An arginine on a helix of bacterial acylphosphatase, beside the exposed edge of a β-sheet, offers a binder both a positive charge and a long stem to lean against. Here the binder is a 125-residue nanobody. All structures and binding effects below come from computation, and none has been measured.

The target sequence is: MRSVKLKIYGKVQGVYFRVHTQENARQLSLNGYVKNCPDGTVEALAEGDDKNVEAFIEWCRKGPIEASVLRVDIHESTVKNYSGFAILRD

The starting nanobody is: QVQLQESGGGTVQPGGSLKLSCSAAPELTISNYNMGWFRQAPGQEREFVAGISKDGIIAYYADSVKGRFTISRDNAMNAVYLQMNSVKAEDTAVYYCAAKRSELYFRREETYDYWGQGTQVTVSS

Computed backbone of the complex, before any changes:
Amino acid sequence: MRSVKLKIYGKVQGVYFRVHTQENARQLSLNGYVKNCPDGTVEALAEGDDKNVEAFIEWCRKGPIEASVLRVDIHESTVKNYSGFAILRD
Amino acid sequence: QVQLQESGGGTVQPGGSLKLSCSAAPELTISNYNMGWFRQAPGQEREFVAGISKDGIIAYYADSVKGRFTISRDNAMNAVYLQMNSVKAEDTAVYYCAAKRSELYFRREETYDYWGQGTQVTVSS
Repeated sequence: MRSVKLKIYGKVQGVYFRVHTQENARQLSLNGYVKNCPDGTVEALAEGDDKNVEAFIEWCRKGPIEASVLRVDIHESTVKNYSGFAILRD
Repeated sequence: QVQLQESGGGTVQPGGSLKLSCSAAPELTISNYNMGWFRQAPGQEREFVAGISKDGIIAYYADSVKGRFTISRDNAMNAVYLQMNSVKAEDTAVYYCAAKRSELYFRREETYDYWGQGTQVTVSS
């Protein structure tokens, strides 16, 4: 059981990033959230099985086809036992 | 064996900044490696600080340094860097640069194939 928080840089807002992130997280049985940040970045928190967290990180490196991911900064977070994976309003 | 050499350590006041560098011997082309920084304070286990993927896109940070430290790499200069801002007394440690071919588990020191000798950072007023 692992929890990570990601800050995703690039052309990542207005390109369906959050919708695709939610879809990918749900397919990987991960809980947490994704949101747009005022500084133009996307923030995500994903918690679940270690292998599935790693697969989620790799997906975020690529992003959806409309996005251009330049950098993903990751730090460990405390498991908070989120229910499902939500898109949060900024 | 290929060598990594850290530099840029020294004494810095709390709240100050310091930039560490890690240069690889000519036989090691770091563009083929994922890189990490670890640190060890006296009497403590060595701990992960930051890691960066070989293409520079993914960076991992220990929670204790989040928002304060930035890892970067310059493959043309065959070097990786750790920018330390807003330093605290608990940042006092020997800092080690390390290289790995493995793409996973950046926080696990056993996944790293090559290590530097370390550079001392001392935070004191």

Numbering runs sequentially along each chain rather than following an antibody scheme. At the start, the nanobody's CDR2 and adjoining framework pair backbone to backbone with target Val72 and Ile74 on the sheet edge. Nanobody Asp55 forms a salt bridge with the helical arginine, Arg61, while CDR3 reaches target Glu54 and Glu76. Each mutant is made from the current lead, the best design so far, and compared with it.

L104G, in CDR3, is predicted to impair binding. The leucine rests against target Glu54, whereas glycine hardly reaches it. Losing that cover, and perhaps loosening the loop, is the likely cost.

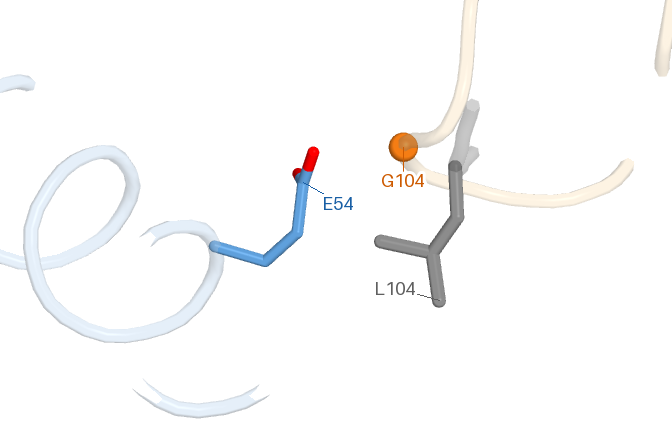
L104G beside target Glu54, with the old side chain in gray, the new one in orange and target residues in blue. Dashes in these pictures mark polar contacts in a single prediction; some don't hold up in repeat predictions, and the text doesn't count them.

S53A, in CDR2, is predicted to impair binding greatly. The serine only grazes target Arg61, yet the mutant has no reliable docked position. So faint a contact does not explain this, though the hydroxyl may help hold the loop in shape.

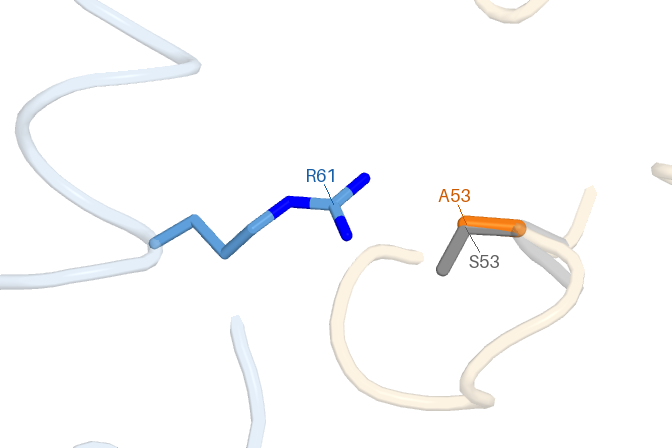
S53A laid onto the earlier design's pose, near target Arg61.

With G56R, also in CDR2, binding is predicted to be severely impaired. The glycine makes only glancing contact with target Arg71, and the mutant cannot be placed with confidence. The turn may need glycine's flexibility, or the added positive charge may be unwelcome near the target's arginines.

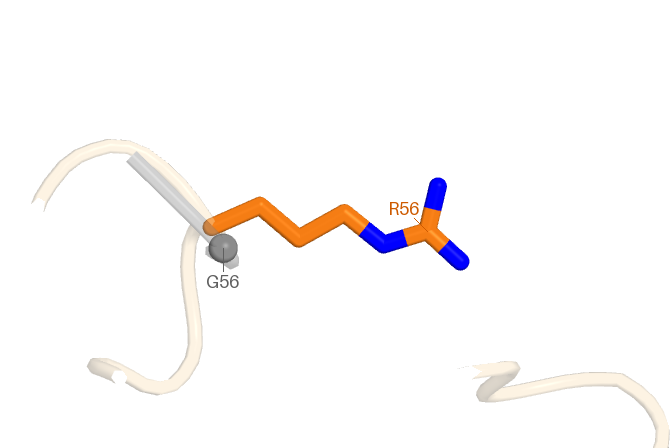
G56R laid onto the earlier design's pose, with no target residue close enough to draw.

Y60N, in CDR2, is predicted to impair binding sharply. Asparagine still meets target Ile74, as tyrosine does, but the surroundings shift. Nanobody Tyr61 loses target Asp73, and nanobody Ile71 loses its backbone hydrogen bond to target Arg71. Although nanobody Leu104 gains a backbone hydrogen bond to target Glu54, the neighboring Glu103 comes close to that same negative charge. The ring may help keep the interface aligned.

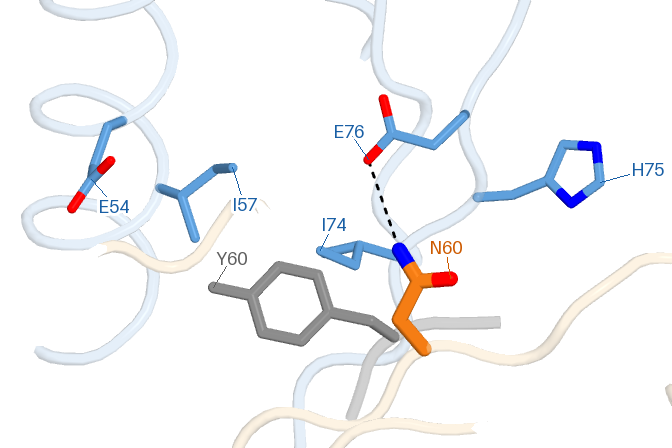
Y60N among target Glu54, Ile57, Ile74, His75 and Glu76.

Y105S, in CDR3, is predicted to leave binding about the same. Neither side chain keeps a steady contact with the target, which fits the lack of effect. The starting design remains the current lead.

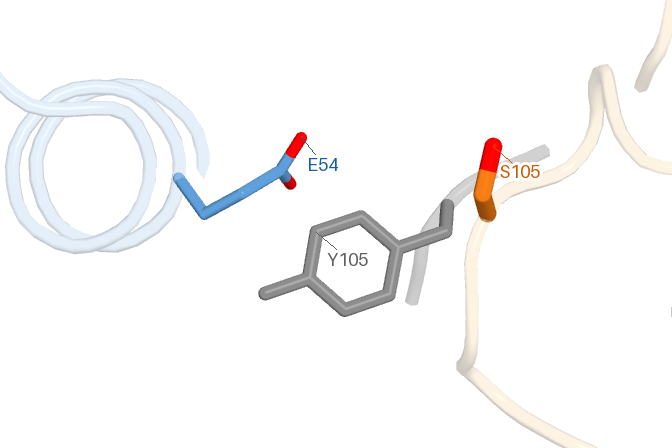
Y105S near target Glu54.

I57M, in CDR2, is predicted to impair binding. The nanobody's isoleucine lies against target Arg61 and Arg71. Methionine keeps Arg61 and the backbone bond to target Val72, but trades Arg71 for Val69, while nanobody Ile58 slides from Val72 to Ile74. A flexible chain seems to fill this space less well than a branched one.

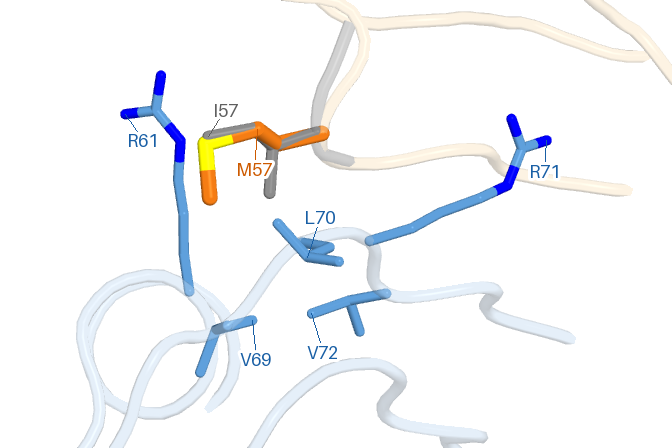
I57M with target Arg61, Val69, Leu70, Arg71 and Val72.

I57L is predicted to impair binding by a wide margin. The backbone bond survives and nanobody Ile58 shifts as before, but leucine leaves both target arginines for Leu70. Since leucine and isoleucine are the same size, the position of the branch probably matters. Branching next to the backbone also suits a strand conformation.

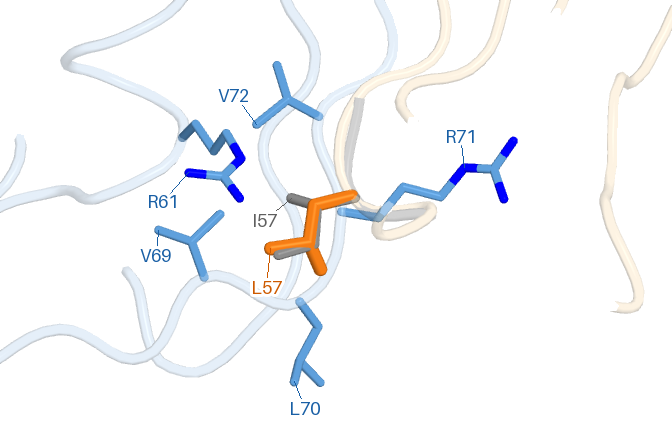
I57L with target Arg61, Val69, Leu70, Arg71 and Val72.

R107F, in CDR3, is predicted to improve binding. Phenylalanine gives up the arginine's salt bridge with target Glu76 but still lies against that residue. Nanobody Tyr105 now rests on target Glu54, and nanobody Arg108 forms a salt bridge with target Asp50. Meanwhile, nanobody Ile58 moves from target Val72 to Ile74, and the hydrogen bonds from nanobody Tyr61 and Ile71 to target Arg71 disappear. An exposed salt bridge can be worth little in water, and a better seating of CDR3 may outweigh the losses. This mutant becomes the current lead.

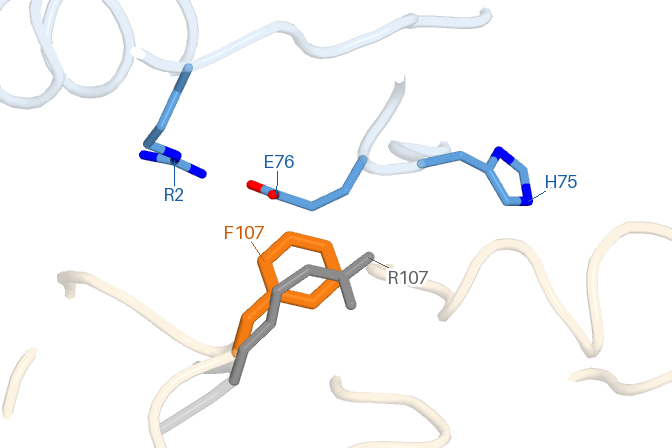
R107F near target Arg2, His75 and Glu76.

L104G, made on this new lead, is again predicted to impair binding. Contact with target Glu54 fades as before. Nanobody Tyr60 gains target Ile57 and nanobody Tyr105 gains a backbone hydrogen bond to Glu54, but these apparently cannot make up for the leucine.

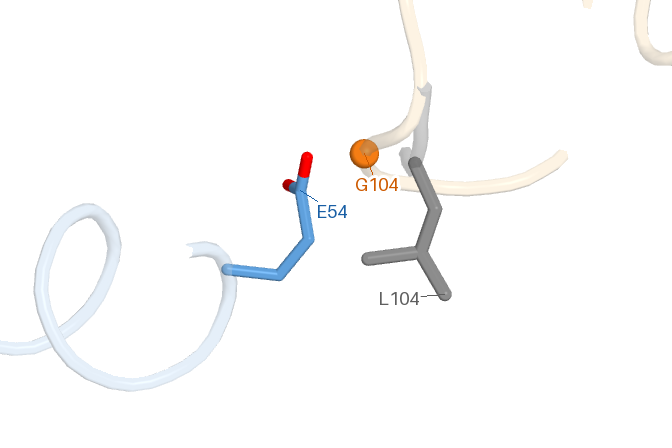
L104G beside target Glu54.

For Y60H, binding is predicted to be essentially unchanged. Histidine keeps the contact with target Ile74. Nanobody Ile58 exchanges Ile74 for target Ile57 and Val72, and nanobody Tyr61 regains its hydrogen bond to target Arg71, while Phe107 loses target Glu76. The gains and losses seem to balance, and the current lead keeps its tyrosine.

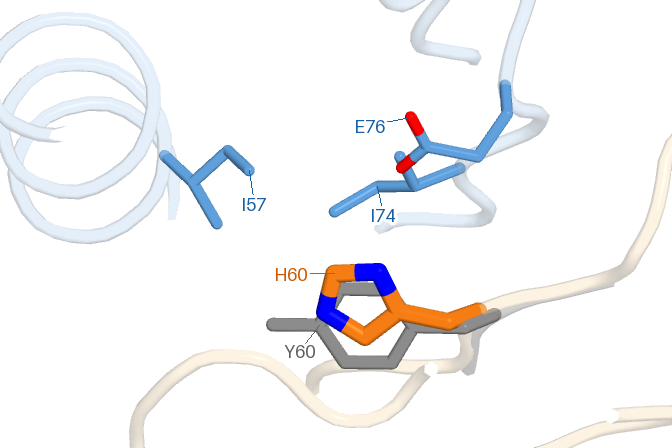
Y60H with target Ile57, Ile74 and Glu76.

Y60F is predicted to impair binding. Phenylalanine retains target Ile74 and adds target Ile57, and nanobody Phe107 reaches target Arg2, so the contacts do not account for the decline. Taken with asparagine and histidine, the result suggests that this position prefers a ring bearing a polar group.

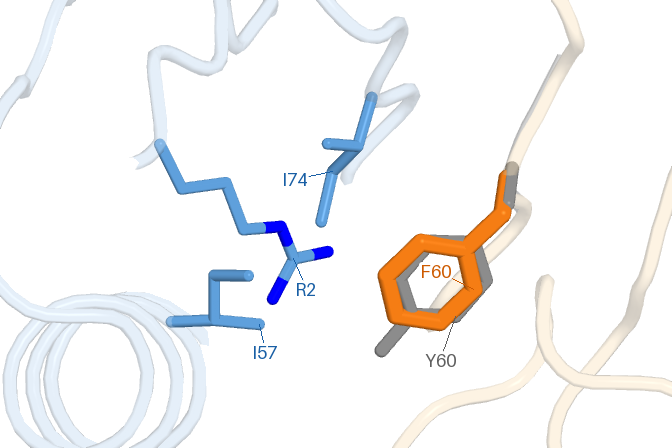
Y60F with target Arg2, Ile57 and Ile74.

D55Y, in CDR2, is predicted to impair binding heavily. It removes the salt bridge with target Arg61, and no dependable arrangement of the complex emerges. A bulky, neutral ring appears to be a poor substitute for a short acid facing that charge.

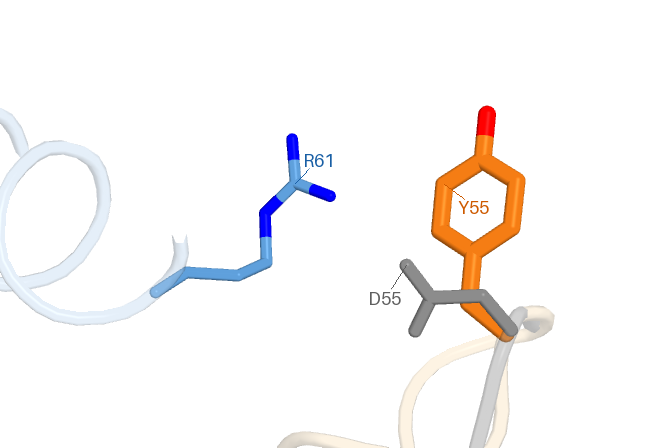
D55Y laid onto the earlier design's pose, near target Arg61.

F107I is predicted to impair binding. Phenylalanine lies against target Glu76, which the shorter isoleucine only brushes. A nonpolar side chain alone seems insufficient here, and the ring's reach or flat face probably counts.

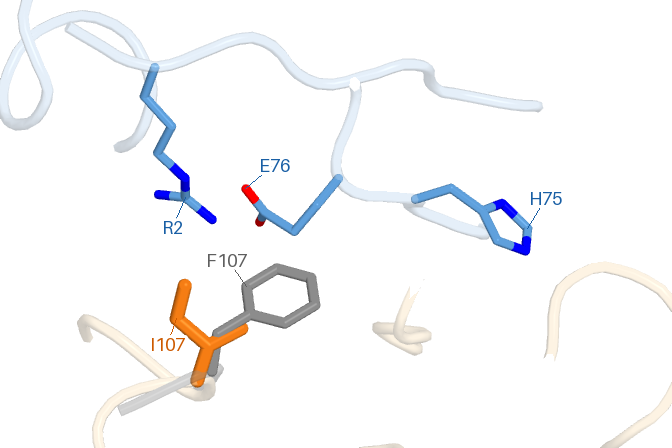
F107I near target Arg2, His75 and Glu76.

With A59D, in CDR2, a large impairment of binding is predicted. The alanine's backbone pairs with target Val72 and Ile74, and the mutant finds no convincing fit. Aspartate is a poor strand former, and it would place a charge where the two proteins meet closely, near target Asp73. Either could disrupt the pairing.

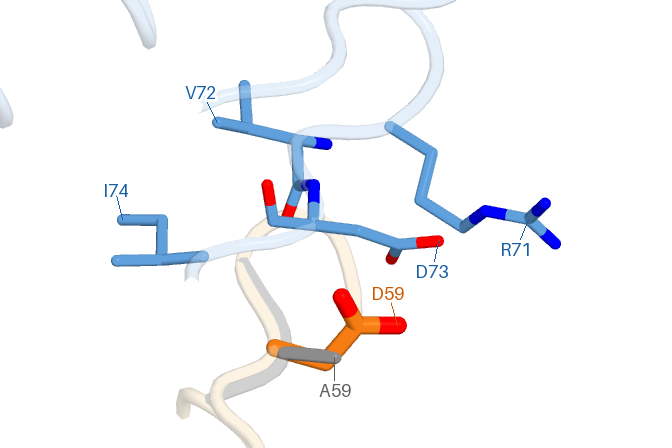
A59D laid onto the earlier design's pose, by target Arg71, Val72, Asp73 and Ile74.

I57F is predicted to impair binding. The ring keeps target Arg61 and the backbone bond to Val72 but loses Arg71. Methionine and leucine also lose Arg71, which suggests that isoleucine's advantage lies in touching both arginines at once.

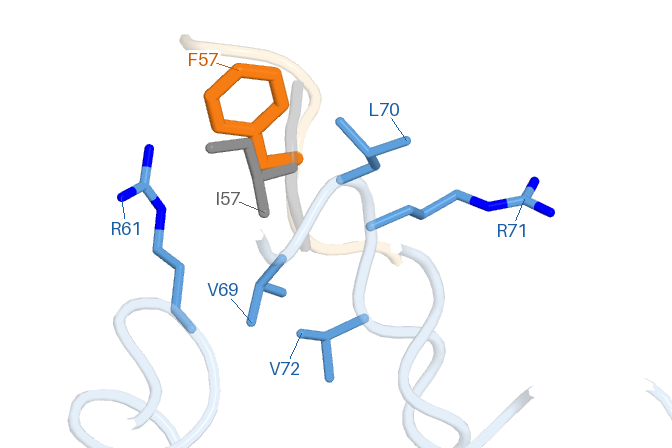
I57F with target Arg61, Val69, Leu70, Arg71 and Val72.

I58L, in CDR2, is predicted to improve binding. In the current lead, isoleucine touches target Arg61 and Ile74. Leucine keeps both and adds target Ile57 and Val72, so its more distant branch seems to fit the nonpolar patch between helix and strand better. Around it, nanobody Tyr60 reaches target Ile57, nanobody Glu103 forms a salt bridge with target Arg61, and nanobody Tyr105 gains a backbone hydrogen bond to target Glu54. This mutant, carrying R107F as well, becomes the current lead.

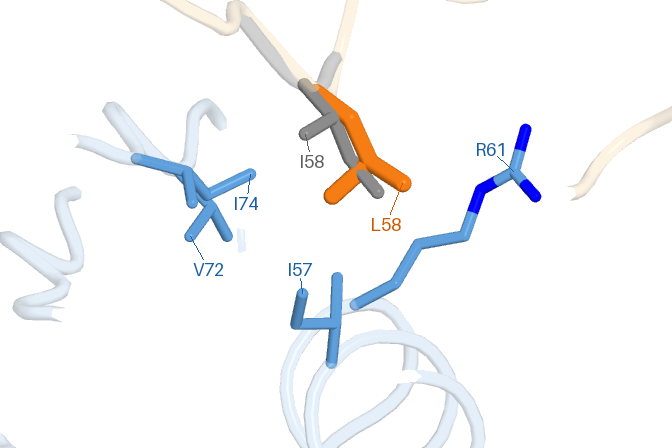
I58L with target Ile57, Arg61, Val72 and Ile74.

D55Y, repeated on this lead, is predicted to impair binding, though less drastically than before. Tyrosine makes no lasting contact with the target in place of the salt bridge to Arg61. The contacts just gained by nanobody Tyr60, Glu103 and Tyr105 also vanish, suggesting that the aspartate steadies more than its own corner of the interface.

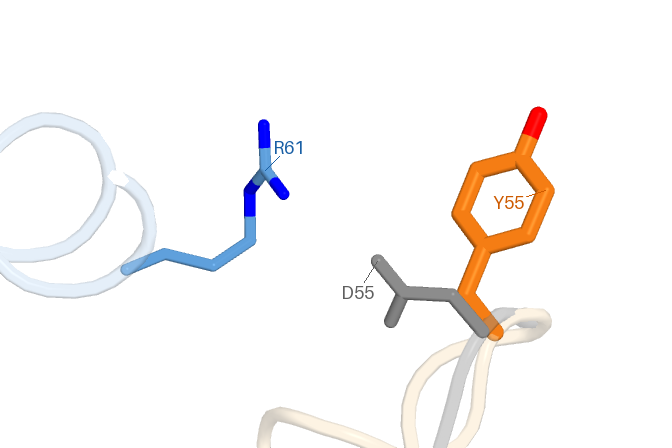
D55Y near target Arg61.

The best design overall carries I58L and R107F. It is predicted to bind far better than the starting nanobody, and its interface is modelled with confidence.

Its sequence is: QVQLQESGGGTVQPGGSLKLSCSAAPELTISNYNMGWFRQAPGQEREFVAGISKDGILAYYADSVKGRFTISRDNAMNAVYLQMNSVKAEDTAVYYCAAKRSELYFFREETYDYWGQGTQVTVSS

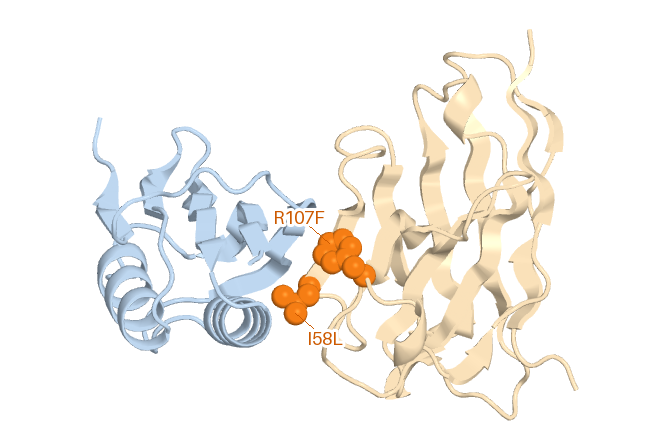
The final complex, with the target in pale blue, the nanobody in pale orange and the side chains changed by I58L and R107F as orange spheres.

Against this target, the predictions favor a binder that pairs its backbone with the sheet edge at Val72 and Ile74, using nanobody Ile57, Ala59 and Tyr61. Among the side chains tried, they favor isoleucine at nanobody position 57 to span target Arg61 and Arg71, leucine at 58 to fill the patch between helix and strand, and a ring with a polar group, tyrosine or histidine, at 60. Target Arg61 is best met by an acid at nanobody position 55, joined in the final model by Glu103. In CDR3, the preference is for leucine at 104 against target Glu54 and phenylalanine at 107 against target Glu76, with nanobody Arg108 pairing with target Asp50.

The predictions disfavor a negative charge at nanobody position 59, a bulky neutral ring at 55, and smaller side chains in place of Leu104 or Phe107. They also favor keeping nanobody Ser53 and Gly56, which make little contact with the target but may give CDR2 the shape it needs.